Nanobody variants against an Enterobacterales secretion protein

The starting design was a 115-residue nanobody that sat against a mostly helical face of a secretion protein from Enterobacterales, using both its CDR loops and its framework. All structures and binding changes described here came from computer modelling rather than experiments.

Target sequence: MQRSLYLTFAALTLTLLTGCQHTAKIPQPPVATQLDQLSALLAGTQFLREHCSRTDIPGQDKLQRTALETAEQRGWNTRVADYQQLPAQTETRFQALLQDNTPENEKCATLNRSTARFIAQASAR

Starting nanobody: QVQLVESGGALVQPGGSLRLSCAASGFTVSSQYMRWYRQAPGKEREWVAGMNGKNGKTSYEDSVKGRFTISRDDARNTVYLQMNSLKPEDTAVYYCNVSLSRDYWGQGTQVTVSS

Folding the sequences together gives this model.
Amino acid sequence: MQRSLYLTFAALTLTLLTGCQHTAKIPQPPVATQLDQLSALLAGTQFLREHCSRTDIPGQDKLQRTALETAEQRGWNTRVADYQQLPAQTETRFQALLQDNTPENEKCATLNRSTARFIAQASAR
Amino acid sequence: QVQLVESGGALVQPGGSLRLSCAASGFTVSSQYMRWYRQAPGKEREWVAGMNGKNGKTSYEDSVKGRFTISRDDARNTVYLQMNSLKPEDTAVYYCNVSLSRDYWGQGTQVTVSS
């Protein structure tokens, strides 16, 4: 996740460095990688609500819309059929979080850090 | 052919109780993470309670803790939501949910808490 985020930001920085006359197409990761990143955010926030007492986290429908908005802001095409897999991949990741032997308080701390920006975006509407 | 059918919604007075049912077919509730959601008029659908099918562990949204209980009957392949001490803010359509190859939802059952 962190390496994919740097790659995305590097593409954006390159655009800023080249000025305003040339438009460069920002490289898009494969759809599978896109879904991996989005399902991690959705599963993580779901775990925070259900197992870390984060009652301030917006509802499921709003989180799903925010994930799709995030993808569209990155230039990803969320209308491809593969995106129908997002709920199933989210549940798979959620189940993996449940099965992970890391103590629950450590999972909560890590997920609070890794999802903070996404939660803030969802809360701002 | 996954199907979820909610029932048990009614008009009740504040302080009353209701038990909602979610009859499932096409999968086994004891193998899945089952969830209840609700949607009040003009609001987003919000999570209420969840149950891990494998170990029976339950979790609840803070505003319903101590009042609502999720349970199941494996012989009937049915999940329940027992709702006690009902308040006007519990008024909503209640949905049962499971995520398998995709999200599945029932049609919902209306709960109205009003004097």
């Amino acid at each position: 996740m962190q390496r994919s985020l740097y790659l995305t930001f590097a593409a954006l920085t390159l655009t800023l460095l080249t000025g305003c006359q040339h438009t460069a197409k920002i490289p898009q990761p494969p759809v599978a990688t896109q879904l991996d990143q989005l399902s991690a955010l959705l599963a993580g926030t779901q775990f925070l609500r259900e197992h870390c007492s984060r009652t301030d986290i917006p509802g499921q429908d709003k989180l799903q819309r925010t994930a799709l908005e995030t993808a569209e802001q990155r230039g990803w095409n969320t209308r491809v059929a593969d995106y129908q897999q997002l709920p199933a991949q989210t549940e798979t990741r959620f189940q993996a979080l449940l099965q992970d032997n890391t103590p629950e308080n450590e999972k909560c701390a890590t997920l609070n850090r890794s999802t903070a920006r996404f939660i803030a975006q969802a809360s701002a509407r | 052919q996954v199907q979820l059918v909610e029932s048990g919604g009614a008009l009740v007075q504040p302080g009353g109780s209701l038990r909602l049912s979610c009859a499932a077919s096409g999968f086994t509730v004891s193998s899945q993470y089952m969830r209840w959601y609700r949607q009040a008029p003009g609001k987003e659908r919000e999570w209420v309670a969840g149950m891990n099918g494998k170990n029976g562990k339950t979790s609840y949204e803070d505003s319903v803790k101590g009042r609502f209980t999720i349970s199941r009957d494996d012989a009937r392949n049915t999940v329940y939501l027992q709702m006690n001490s009902l308040k006007p803010e519990d008024t909503a359509v209640y949905y049962c949910n499971v995520s398998l190859s995709r999200d599945y939802w029932g049609q919902g059952t209306q709960v109205t808490v009003s004097s």

Residues are numbered sequentially along each chain, not by an antibody scheme. In CDR1, Y33 hydrogen-bonded to target E50 and H51 and rested against F94 and L98, while R35 formed salt bridges with target E50 and E91. K57 in CDR2 paired with target E104, and S99 in CDR3 lay against target E91. From the framework, W47 covered target R49 and E50, E44 paired with target R65, and R45 with target D61. Each variant was made from the baseline, the leading design at that point, and compared with it. All swaps were in the nanobody.

The first variant combined Y to D at position 33, S to P at position 99 and S to Y at position 101. It was expected to be a much weaker binder and was not kept. No reliable placement on the target emerged, so its new contacts were unknown. It removed the CDR1 ring beside target F94 and L98, and put proline, which restricts the backbone, into CDR3 near target E91. The effects could not be separated.

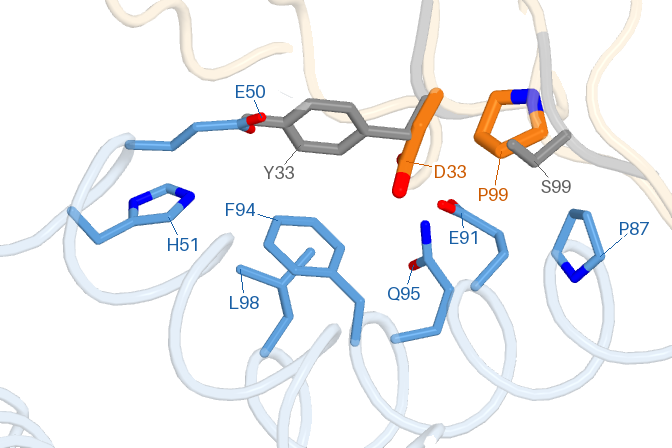
Y to D at position 33 and S to P at position 99, overlaid on the baseline pose near target E50, E91 and F94, with old side chains gray, new ones orange and target residues blue. Only one of the repeated predictions is pictured each time, with dashes for its possible hydrogen bonds; the text counts only contacts that most of the models share.

Changing N to T at position 52 along with S to N at position 99 was predicted to be deleterious, and the baseline stood. N52 in CDR2 had only grazed target L98, and S99 had lain against target E91. Both replacements were modest and polar, and without a dependable model of the complex, the contacts offered no explanation.

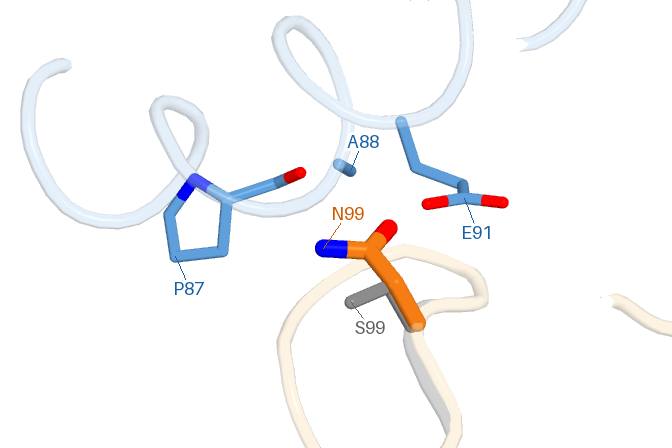
S to N at position 99, overlaid on the baseline pose near target P87, A88 and E91.

On its own, Y to D at position 33 was expected to hurt badly, and it was discarded. The complex could not be modelled with confidence. Aspartate probably failed to replace the ring against target F94 and L98, and would have brought a negative charge close to target E50. This swap alone was enough for a large predicted loss.

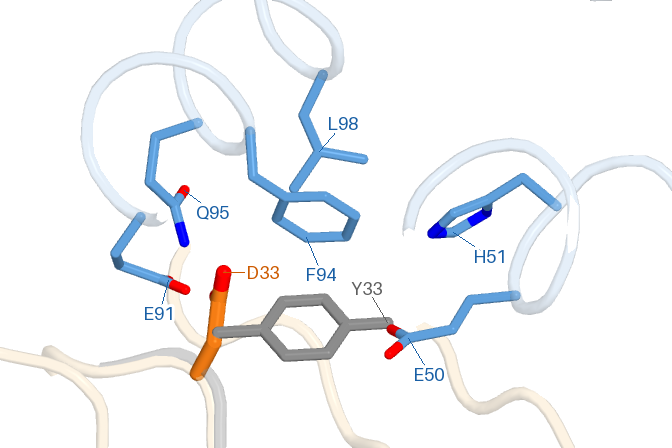
Y to D at position 33, overlaid on the baseline pose near target E50, H51, F94 and L98.

The swap of N to Y at position 52 was predicted to be roughly neutral, leaving the baseline unchanged. Where asparagine had skimmed target L98, tyrosine lay across Q95, L98 and Q99 and hydrogen-bonded to Q99. Nanobody K57 also gained contact with target H51. In the framework, however, Y37 lost target Q60, R45 lost D61 and W47 lost R49, which may have cancelled the gains.

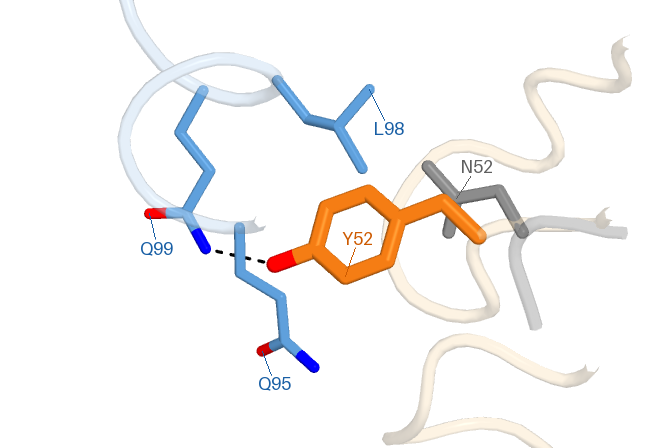
N to Y at position 52, beside target Q95, L98 and Q99.

A variant with R to S at position 35 and S to V at position 99 was expected to be a weaker binder and was dropped. Its position on the target was uncertain. Serine had neither the length nor the charge to bridge target E50 and E91, a plausible cause, although valine also removed a hydroxyl next to E91.

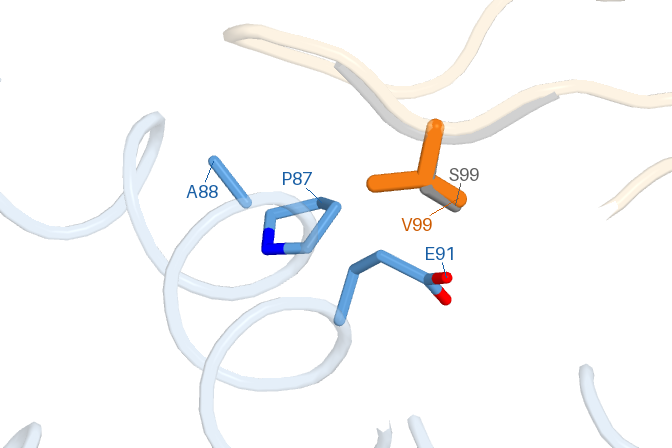
S to V at position 99, overlaid on the baseline pose near target P87, A88 and E91.

Pairing R to I at position 35 with K to S at position 57 was predicted to be strongly deleterious, so neither was retained. No convincing complex was obtained. The original side chains had formed salt bridges with target E50, E91 and E104, and uncharged replacements presumably left those acids without partners.

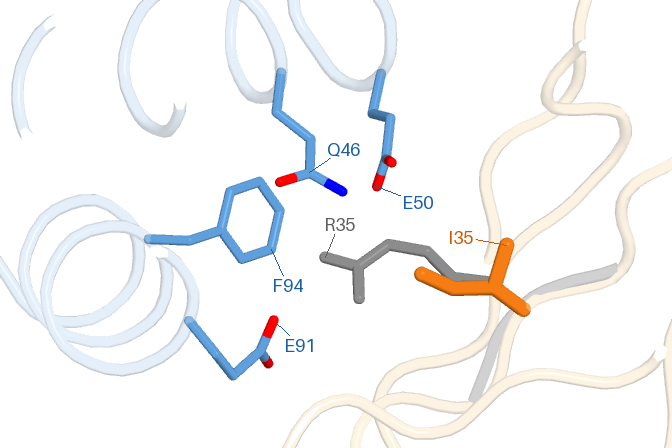
R to I at position 35, overlaid on the baseline pose near target E50, E91 and F94.

Next came R to H at position 35, K to T at position 57 and S to W at position 101. Together they were expected to hurt, and the baseline stayed. The binding geometry was unresolved. Histidine is short and mostly uncharged at neutral pH, so the same salt bridges were probably lost. The effect of a bulky tryptophan in CDR3, where serine had just reached target A88, could not be singled out.

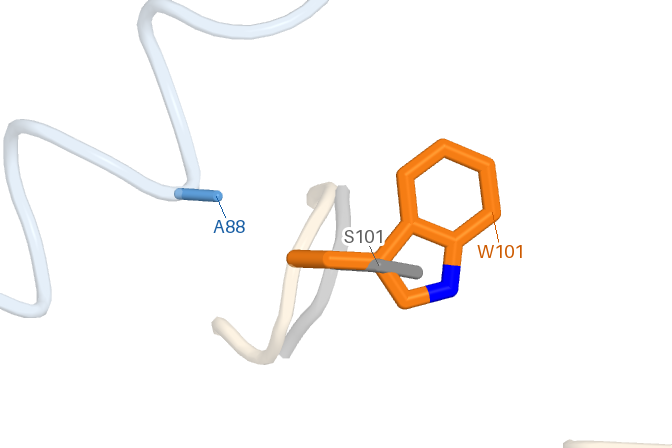
S to W at position 101, overlaid on the baseline pose near target A88.

With Y to H at position 33 and L to I at position 100, the nanobody was expected to be a stronger binder, and this variant became the baseline. H33 kept a hydrogen bond to target E50 and the contact with F94, but gave up H51 and L98. I100 in CDR3 brushed target A88 just as leucine had. A smaller polar ring may have fitted better, or isoleucine may have steadied the loop, but the contacts did not account for the gain.

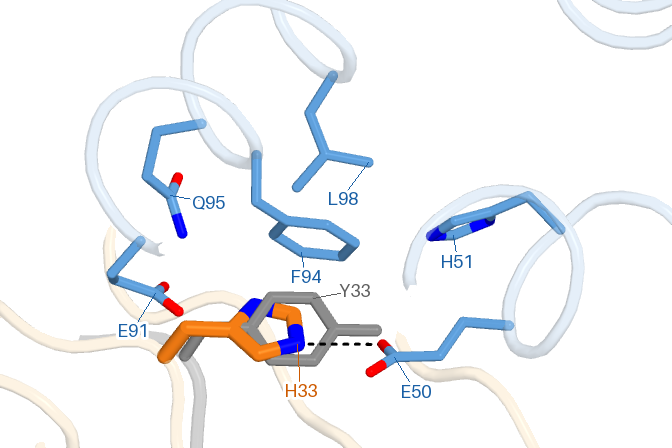
Y to H at position 33, near target E50, H51, F94 and L98.

A large predicted loss of binding followed G to A at position 53 with R to E at position 102, and both were left behind. G53 in CDR2 had no consistent target contact, and R102 in CDR3 only skimmed target P87. The variant had no trustworthy pose to inspect. Alanine may have strained a turn, or the charge reversal may have been poorly suited to a site rich in acidic residues.

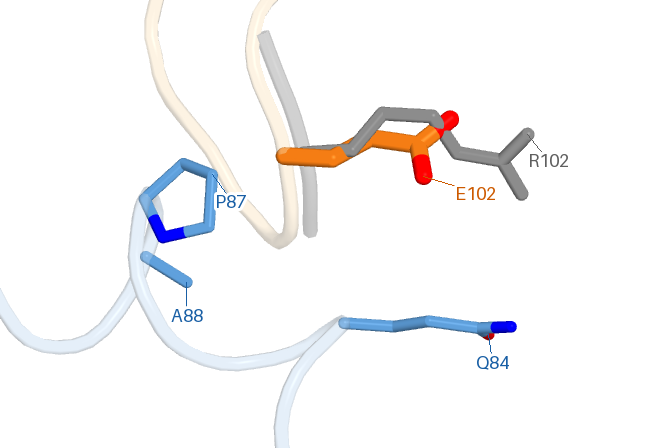
R to E at position 102, overlaid on the baseline pose near target Q84, P87 and A88.

Three CDR3 swaps went in together: S to T at position 99, S to N at position 101 and D to R at position 103. They were predicted to be highly beneficial and were all carried into a new baseline. T99 kept target E91 and also reached P87, while N101 remained in light contact with target Q84 and A88. D103 had hydrogen-bonded to target Q64, whereas R103 formed a salt bridge with target D61, which nanobody R45 relinquished. Threonine's extra methyl and the better charge match were both plausible contributors, though neither was tested alone.

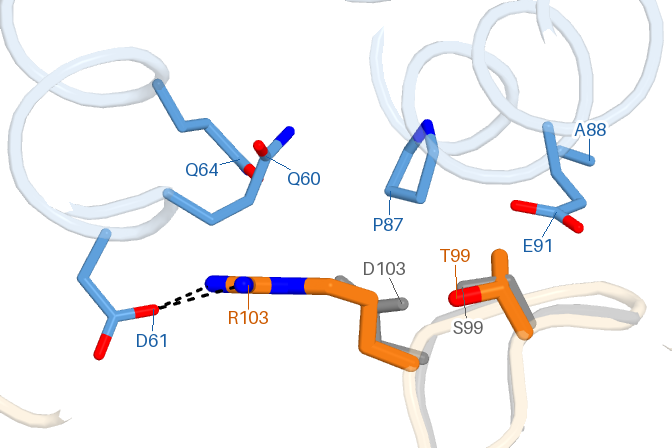
D to R at position 103 and S to T at position 99, near target D61, Q64, P87 and E91.

The single swap of R to K at position 35 was expected to give a far weaker binder and was rejected. Arginine had lain against target E50 and bridged it and E91, while the lysine variant could not be placed reliably. Since the charge was preserved, the site seemed to need arginine's reach and its broad guanidinium group, which can engage two carboxylates at once.

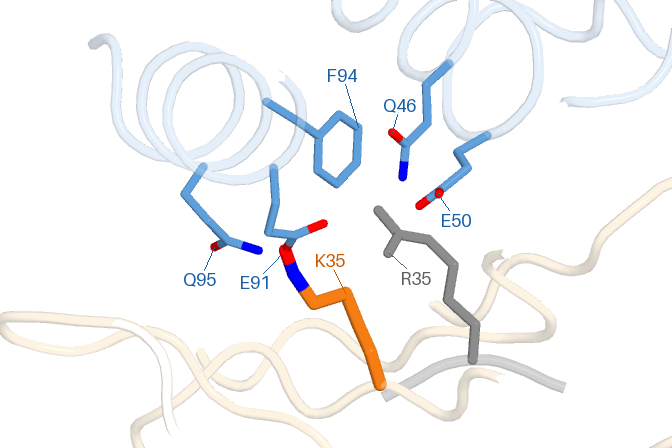
R to K at position 35, overlaid near target E50, E91 and F94.

Changing I to S at position 100 was predicted to be severely deleterious, and isoleucine stayed. The variant yielded no dependable complex. I100 had made only glancing contact with target A88, too little to explain the result. Its hydrophobic bulk may instead have held CDR3 in shape.

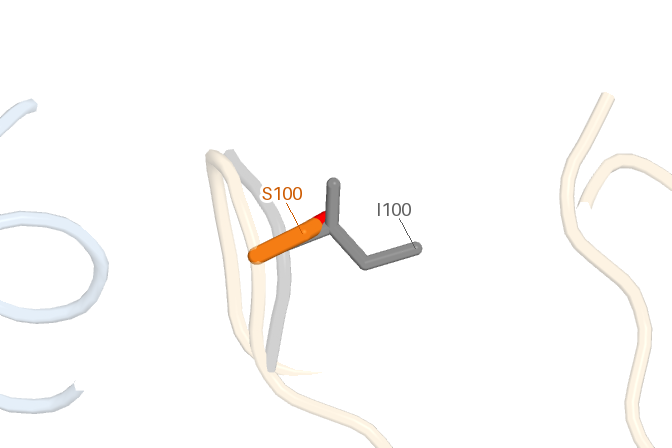
I to S at position 100, overlaid on the baseline pose, with no target residue close enough to be drawn.

Another variant carried H to Y at position 33 and T to Y at position 99. This was expected to hurt considerably and was not adopted. H33 had been touching target F94, and Y33 added a hydrogen bond to E50 and contact with L98. Y99 kept target E91 and hydrogen-bonded to T92 but lost P87. Elsewhere, nanobody R103 lost its salt bridge with target D61, and nanobody E61 left target T55. The larger rings may have shifted the nanobody, gaining local contacts at the expense of distant ones.

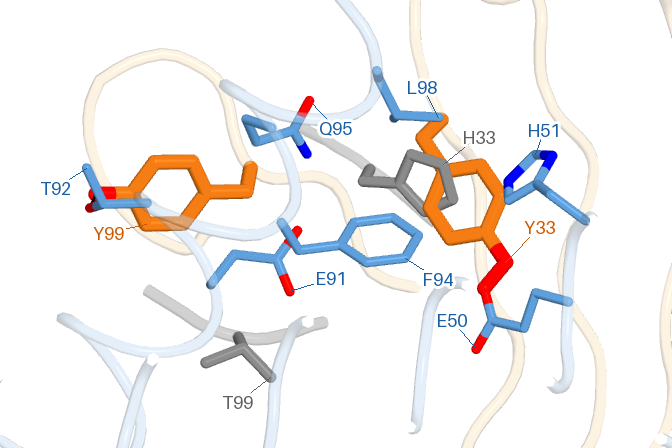
H to Y at position 33 and T to Y at position 99, near target E50, E91, T92, F94 and L98.

The variant with N to R at position 52 was expected to be a weaker binder, so the baseline held. Arginine lay against target L98, as asparagine by now did. Nanobody H33 gained a hydrogen bond to target Q95, but K57 lost both target H51 and its salt bridge with E104. Framework E44 met target K62 and came close to the like-charged D61. A second long cation in CDR2 may have displaced K57.

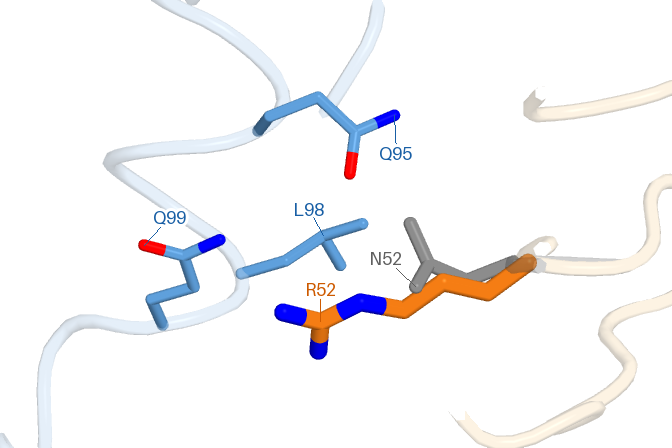
N to R at position 52, beside target Q95, L98 and Q99.

Combining S to L at position 59 with T to S at position 99 was predicted to be very deleterious, and neither swap was kept. No pose could be trusted. S59 in CDR2 had sat at the edge of target E50 and H51, where leucine may have crowded polar groups. Serine at 99 also removed the methyl group that probably helped reach target P87.

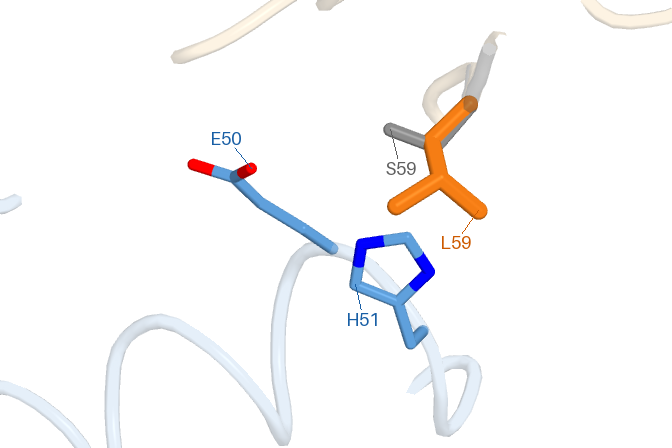
S to L at position 59, overlaid on the baseline pose near target E50 and H51.

R to N at position 35, K to T at position 54 and R to I at position 103 were together expected to make a much weaker binder, and were set aside. The fit to the target was undetermined. Each swap removed a positive charge. K54 in CDR2 had only grazed target Q99, so losing the arginine salt bridges to target E50, E91 and D61 was the likelier cause.

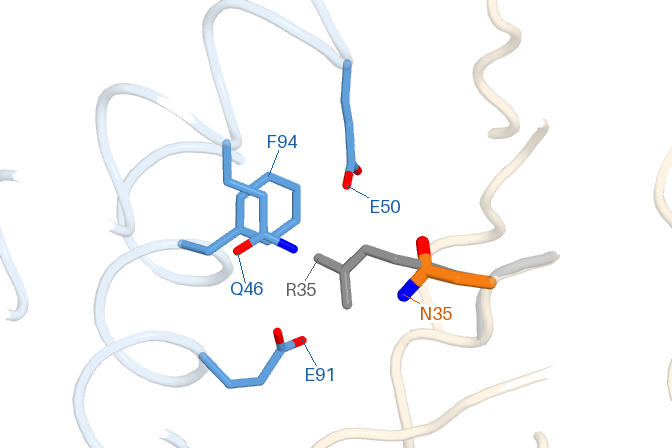
R to N at position 35, overlaid on the baseline pose near target E50, E91 and F94.

The swap of N to Y at position 52 was then made on the current baseline. It was expected to help and was adopted. Tyrosine again extended the contact from target L98 to Q95 and Q99, with a hydrogen bond to Q99. This time no contacts were lost elsewhere, perhaps because the intervening CDR1 and CDR3 changes let the ring fit without disturbing the rest of the interface.

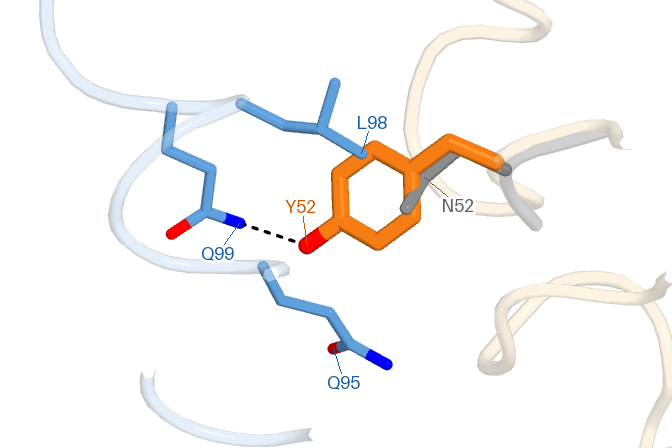
N to Y at position 52 in the later baseline, beside target Q95, L98 and Q99.

That variant was the best design overall, with a confidently modelled interface, and was expected to be a much stronger binder than the start. It carried the new residues H33, Y52, T99, I100, N101 and R103.

Final nanobody: QVQLVESGGALVQPGGSLRLSCAASGFTVSSQHMRWYRQAPGKEREWVAGMYGKNGKTSYEDSVKGRFTISRDDARNTVYLQMNSLKPEDTAVYYCNVTINRRYWGQGTQVTVSS

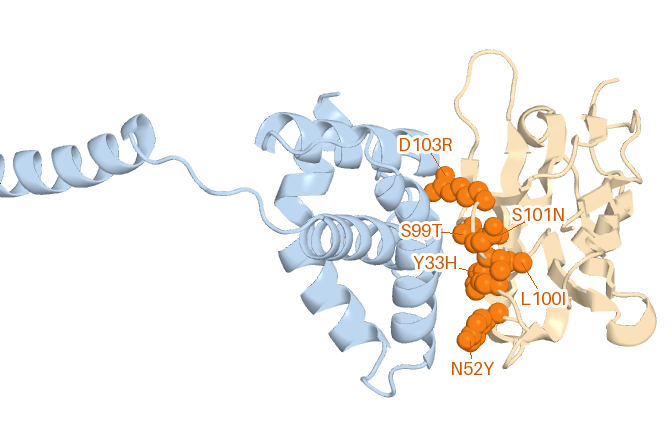
The final complex, with the target pale blue, the nanobody pale orange and side chains that differ from the start shown as orange spheres.

The predictions favored a binder that met this target's acidic residues with well-placed positive charges. The clearest case was R35 between target E50 and E91, where even lysine was a poor substitute. K57 paired with target E104 and R103 with target D61, though neither was varied alone. The framework supported these contacts, with W47 against target R49 and E50, and E44 opposite target R65.

The models also favored rings along the target helix bearing F94 and L98: histidine at nanobody position 33 against F94 and, once the other swaps were present, tyrosine at 52 across Q95, L98 and Q99. In CDR3, the preferred designs had a compact threonine at 99 against target P87 and E91, and a hydrophobic residue at 100 despite its slight contact. The predictions argued against replacing R35 or introducing aspartate at 33, arginine at 52 or serine at 100, and against local gains that cost salt bridges elsewhere.